Student: How does a binder grip a site where small hydrophobic side chains lie among acids, arginines and exposed backbone? The target is an Smr domain-containing protein from a Gemmatimonadota bacterium, and the design is an 85-residue helical minibinder.

Target: MSTRQRWSGGIADPATEVDLRGQRADEAEMALCRALDGAAVADLRELRVIHGLGTGALRKRVSEVLARDARVEDFRAGRPGEGGHGVTVVRIR

Starting design: DSQQEERELERQLQQLKDEAREYLENDDDDFGIILARIPRLIASIRTVNLSRRTRRKLLRKFRRFYRRIWWLYRARRRRRRRRRR

The two are predicted to dock like this:
Amino acid sequence: MSTRQRWSGGIADPATEVDLRGQRADEAEMALCRALDGAAVADLRELRVIHGLGTGALRKRVSEVLARDARVEDFRAGRPGEGGHGVTVVRIR
Amino acid sequence: DSQQEERELERQLQQLKDEAREYLENDDDDFGIILARIPRLIASIRTVNLSRRTRRKLLRKFRRFYRRIWWLYRARRRRRRRRRR
Repeated sequence: MSTRQRWSGGIADPATEVDLRGQRADEAEMALCRALDGAAVADLRELRVIHGLGTGALRKRVSEVLARDARVEDFRAGRPGEGGHGVTVVRIR
Repeated sequence: DSQQEERELERQLQQLKDEAREYLENDDDDFGIILARIPRLIASIRTVNLSRRTRRKLLRKFRRFYRRIWWLYRARRRRRRRRRR
């Protein structure tokens, strides 16, 4: 069994990032919670959350959700190569 | 023989991960089946023929997965109660 066959023959790998741009804040919160669920099941250490810059409303909602989720070790703004302030990088416990 | 035990335990962990992923995709809330299985596997890791280093590594992996599934289960139940209010 080839490496490609093992990887593609199972359940699809969960996303290491979630893109929330264009969503309303309530919708984005739900999508973020689903992405955290997926990351936990996949035993991921990090999740990249793309929220964009905009008015800052989405970024603020993301920070509020992450701050209260017990599964979150910490989170930070993305580095320039990671998407900068339009991205939040989440470290999962 | 010890390598066989390690491979089987790793296979069982991967199977649990695949089952949990399927439950998420189907919006299935019955993670209780998975939560009941993990403690039994942790108990077997303590007793089967493994080196000390391998046993410690596997316990760390299985306990982390158990904690994550437990938190996932509670988080999803809290969200469902919030929506019904």

Tutor: It has to cover the nonpolar surface while giving partners to the polar groups it shields from water. Every structure and every verdict on binding here comes from computation, and none from measurement. Each step is compared with the baseline, the best design so far.

Student: What does L24I+R68E do?

Tutor: It ranks far lower. In the baseline, L24 in binder helix 1 rests against target D37 and V41. Binder R68, in helix 3, forms a salt bridge with target D43 and hydrogen bonds to the backbone of target L44, I92 and R93. The variant cannot be placed reliably. Glutamate would probably repel D43, but the two mutations' effects cannot be separated.

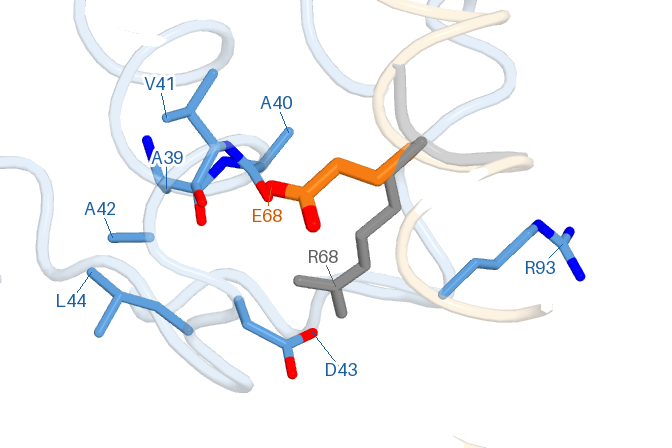
R68E overlaid on the baseline pose, with the old side chain gray, the new one orange and target residues, including A40, D43 and R93, blue. The close-ups each come from a single predicted structure, whose polar contacts are dashed; a bond that most other predictions lack is treated as absent in the text.

Student: And L24A alone?

Tutor: It scores below the baseline, and its pose is uncertain. Alanine is probably too short to cover target D37 and V41 as leucine does.

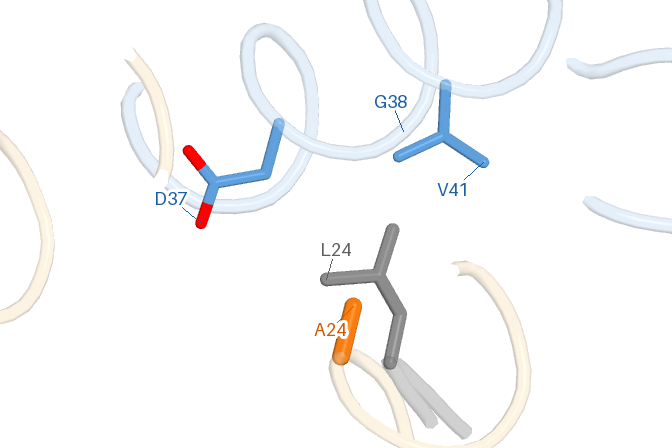
L24A beside target D37, G38 and V41.

Student: What about K17Q, also in helix 1?

Tutor: It is predicted to be beneficial and becomes the baseline. Lysine's packing and salt bridge with target D43 give way to a hydrogen bond from glutamine to the backbone of target V41. Binder R64 and R68 already pair with D43, so another positive charge there may be worth less than an amide that engages the backbone.

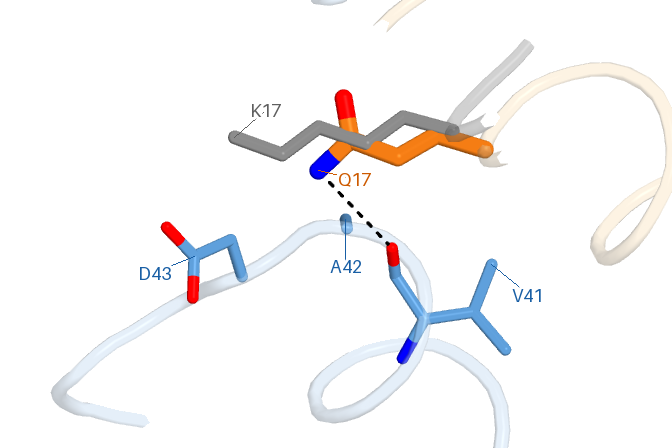
K17Q beside target V41, A42 and D43.

Student: How does L72Y in helix 3 fare?

Tutor: It scores far below the baseline. Leucine lies against target D37, whereas tyrosine yields no dependable pose. The ring may be too large for the gap between the helices.

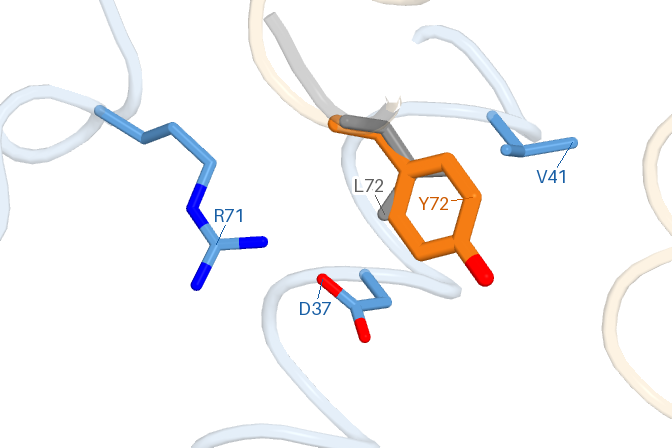
L72Y with target D37, V41 and R71.

Student: And A20G+E25D in helix 1?

Tutor: That is predicted to be neutral and is not kept. Alanine's packing against target V41 nearly vanishes with glycine, while binder F31 and I69 move onto that valine and binder R68 gains a hydrogen bond to the backbone of target D43. These gains may offset the lost methyl group. Position 25 makes no lasting contact either way.

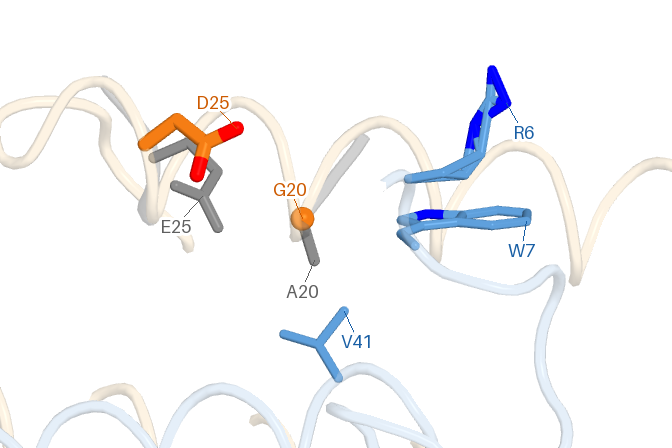
A20G+E25D with target R6, W7 and V41.

Student: What does A20E do at the same position?

Tutor: It ranks much lower, with no trustworthy pose. A larger, charged side chain beside target V41 would probably crowd the valine and lose hydration without gaining a partner.

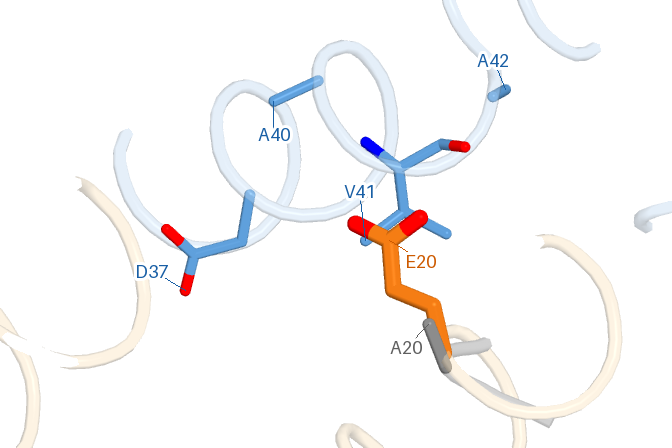
A20E overlaid on the baseline pose near target D37, A40, V41 and A42.

Student: What comes of E5L+W71F?

Tutor: The pair is predicted to be deleterious. Position 5, in helix 1, has no stable target contact before or after. In helix 3, phenylalanine still meets target A70 and R71 as tryptophan does, but the binder shifts. The smaller ring may be responsible, though this step does not isolate it.

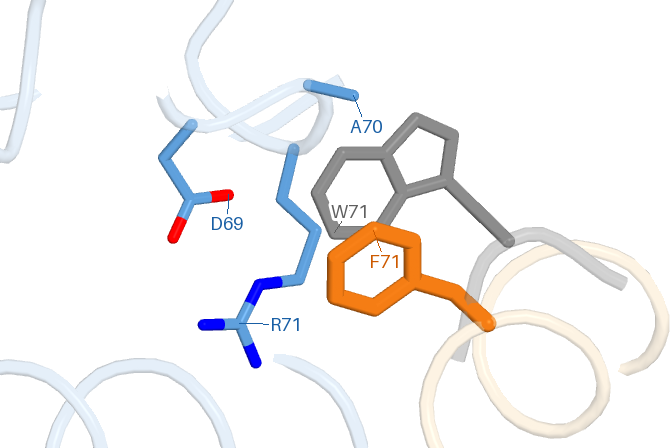
W71F beside target D69, A70 and R71.

Student: And L72T?

Tutor: It ranks higher and joins K17Q in the baseline. Threonine keeps the contact with target D37 and adds a hydrogen bond to target R71. The pose shifts, and binder R68, R76 and R79 gain packing against target D43, D37 and C33, respectively. A compact hydroxyl-bearing side chain seems to suit this charged spot better than leucine or bulky tyrosine.

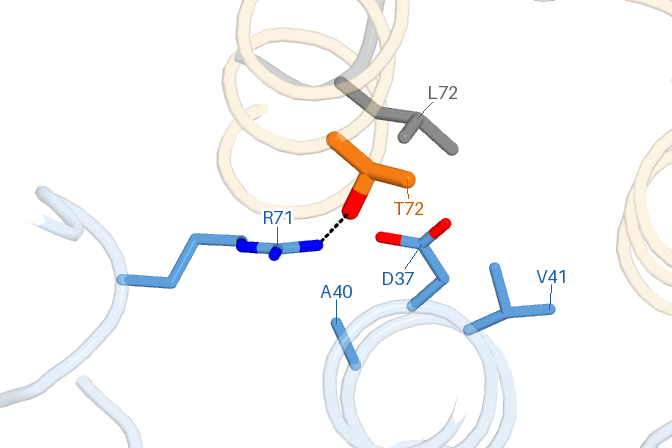
L72T with target D37, A40, V41 and R71.

Student: What happens with L16F in helix 1?

Tutor: It is predicted to be strongly deleterious, and no clear pose emerges. Binder L16 has no persistent target contact, so the interface does not explain this. The ring might disturb the binder's own packing.

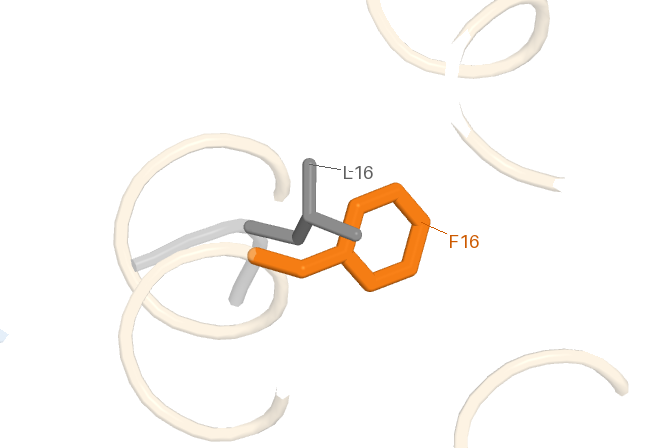
L16F overlaid on the baseline pose, with no target residue close enough to draw.

Student: How about L24M?

Tutor: It scores far below the baseline and cannot be placed with confidence. Methionine is hydrophobic too, but unbranched and more flexible. Together with the alanine result, this suggests that the surface of target D37 and V41 favors leucine's particular shape.

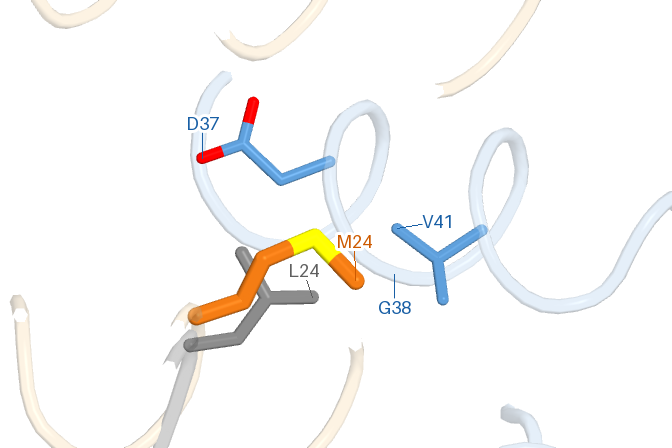
L24M overlaid on the baseline pose near target D37, G38 and V41.

Student: What does W71F do by itself?

Tutor: It ranks far lower, and on this baseline the pose becomes unreliable. Here the loss belongs to that mutation alone. Tryptophan's broad double ring probably covers target A70 and R71 more fully than phenylalanine can.

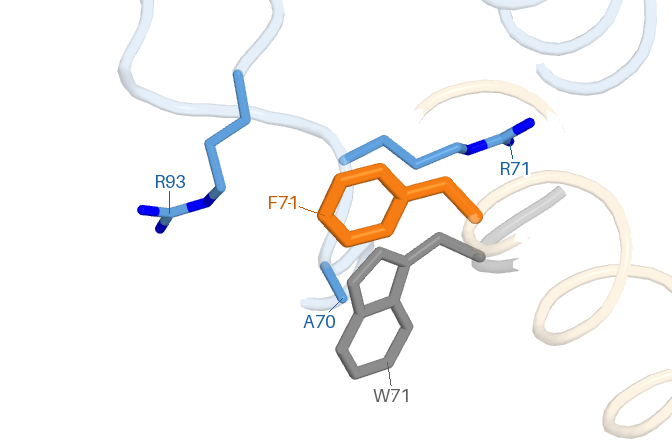
W71F overlaid on the baseline pose near target A70, R71 and R93.

Student: And R68K in the binder?

Tutor: That is predicted to be highly deleterious. Arginine hydrogen bonds to the backbone of target A40, L44, I92 and R93, packs among these residues and pairs with target D43. Lysine retains only the bond to R93. The charge is unchanged, so the likely requirement is arginine's flat guanidinium group, which donates hydrogen bonds in several directions.

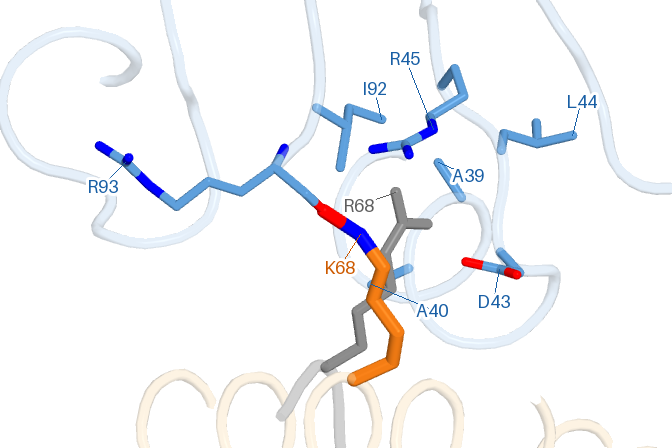
R68K among target A40, D43, L44, I92 and R93.

Student: What about D27G, in the loop after helix 1?

Tutor: It ranks about level, so the baseline stays. Neither residue holds a contact with the target, which fits the lack of change.

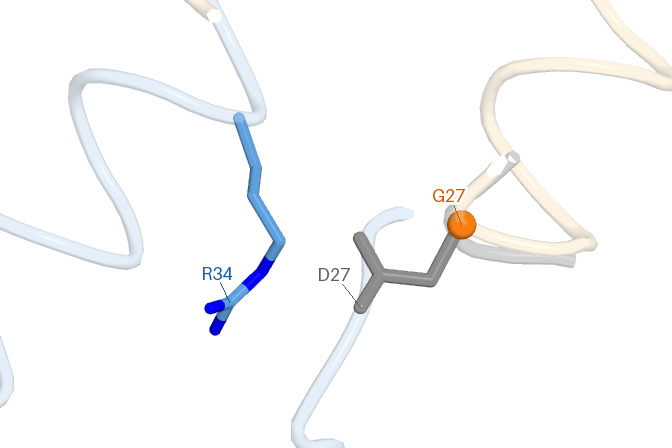
D27G with target R34.

Student: How does R21N+T72L turn out?

Tutor: It scores far below the baseline, without a reliable pose. Binder R21, in helix 1, only grazes target V41, while T72 hydrogen bonds to target R71. Leucine cannot make that bond, which may be part of the cost, but asparagine could contribute too.

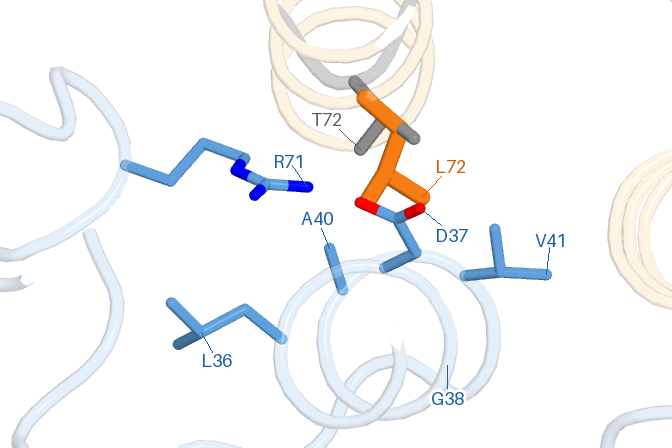
T72L overlaid on the baseline pose near target D37, V41 and R71.

Student: And Q14D+R21T?

Tutor: This ranks much lower, and its placement is uncertain. Binder Q14 has no regular target contact and R21 merely brushes target V41, so lost contacts explain little. Aspartate and threonine both form helices less readily and might weaken helix 1.

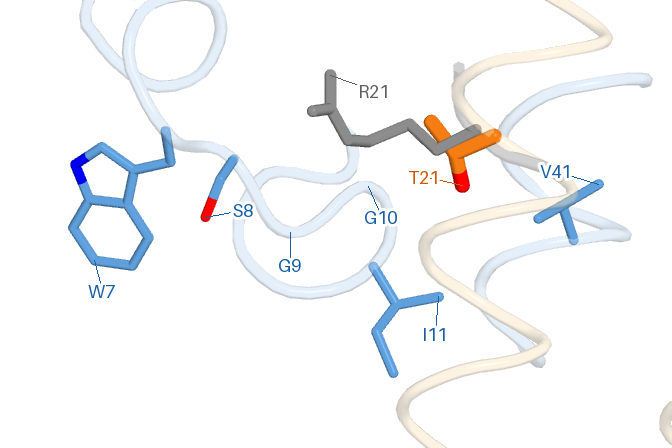
R21T overlaid on the baseline pose near target W7, I11 and V41.

Student: What is the result of R21K+I69F?

Tutor: It is predicted to be strongly deleterious. Binder R21 and helix 3's I69 both sit at the edge of target V41, and the variant has no convincing pose. Phenylalanine might crowd that space, but neither mutation is tested alone.

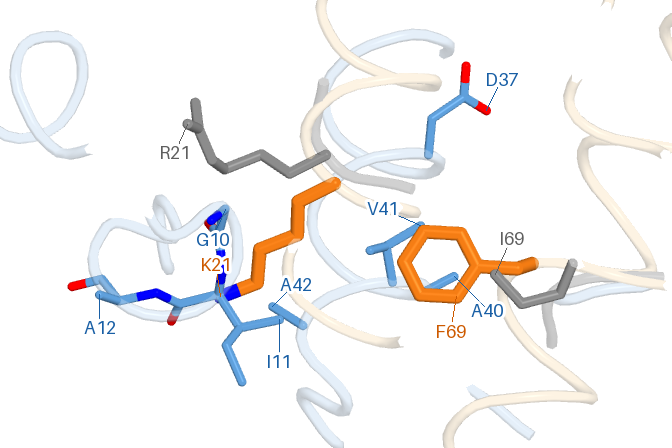
R21K+I69F overlaid on the baseline pose near target I11, D37 and V41.

Student: And R21L+K57Y?

Tutor: It scores above the baseline, and both mutations are carried forward. Leucine packs against target V41, which arginine hardly reaches. Binder Q17 gains packing with target V41 and A42 and re-forms its hydrogen bond to the V41 backbone. Meanwhile, binder A20 loses its contact with that valine, and binder R76 its salt bridge to target D37. Position 57, in helix 3, makes no sustained target contact in either form. Better hydrophobic cover of V41 is a plausible cause, although the credit belongs to the pair.

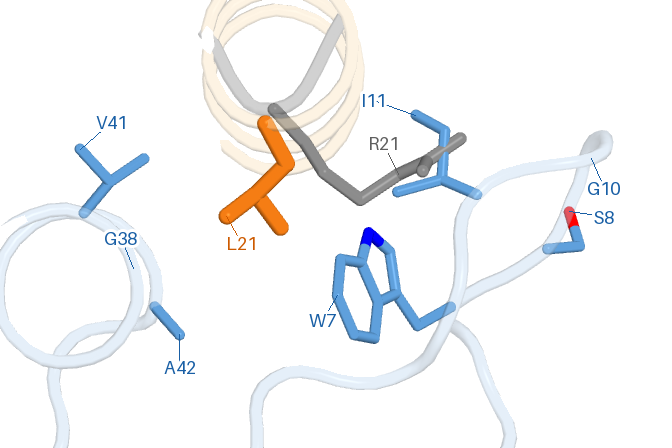
R21L with target I11, G38, V41 and A42.

Student: What does R37D+A75R do in the binder?

Tutor: It ranks far lower, with no dependable pose. Binder R37, in helix 2, has no lasting target contact, while A75 in helix 3 just reaches target R71. An arginine there could crowd and repel R71, though the charge reversal in helix 2 may also matter.

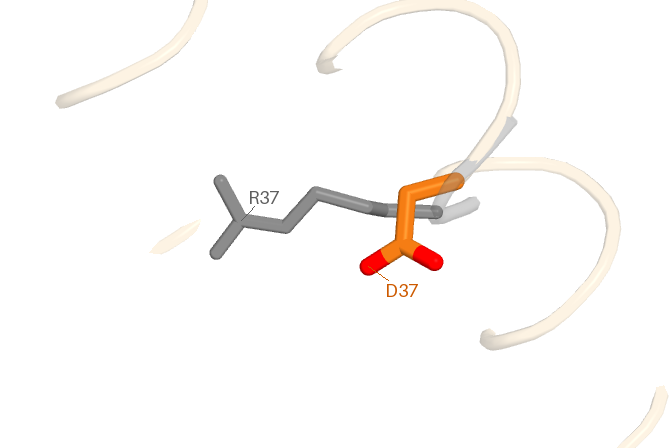
Binder R37D overlaid on the baseline pose, with no target residue near enough to show.

Student: And R40E, also in helix 2?

Tutor: It scores far below the baseline and cannot be placed reliably. Binder R40 has no consistent target contact, so the contacts offer no explanation. Reversing its charge might upset the binder's fold or its attraction to the site's acids.

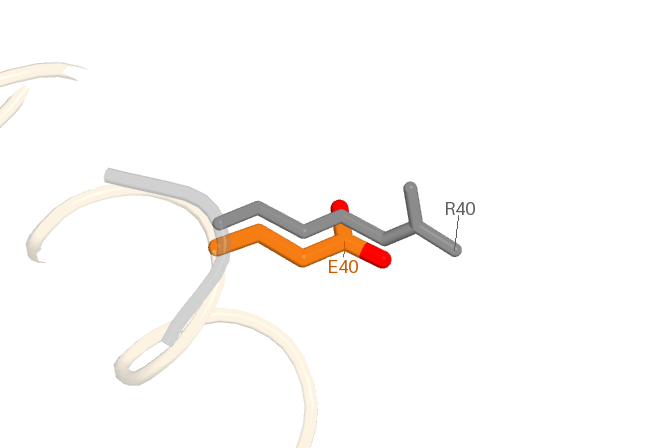
R40E overlaid on the baseline pose, with no target residue within drawing range.

Student: Which design is best overall?

Tutor: The one carrying K17Q+R21L+K57Y+L72T. It ranks far higher than the start, and its interface is predicted with confidence.

Final design: DSQQEERELERQLQQLQDEALEYLENDDDDFGIILARIPRLIASIRTVNLSRRTRRYLLRKFRRFYRRIWWTYRARRRRRRRRRR

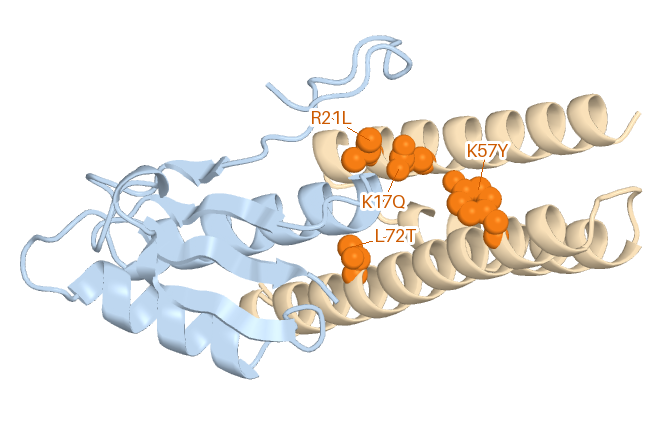
The final complex, with the target pale blue, the binder pale orange and the side chains that differ from the start as orange spheres.

Student: So what does this target want from a binder?

Tutor: The predictions favor a hydrophobic collar around target V41, made of binder L21, L24, F31 and I69, with Q17 hydrogen bonding to the backbone of target V41 and A42. They favor arginine at binder position 68, which engages the target backbone and joins R64 in pairing with target D43. Further along helix 3, they prefer tryptophan at 71 over target A70 and R71, and a small, polar threonine at 72 against target D37 and R71. Binder R79 and R82 add salt bridges to target D37 and E29, respectively.

They disfavor glutamate at binder positions 20 and 40, and the aromatic rings tried at 16 and 72. They also disfavor the seemingly conservative L24M, R68K and W71F, which suggests that these positions need a specific shape or hydrogen-bonding pattern beyond the right chemical class.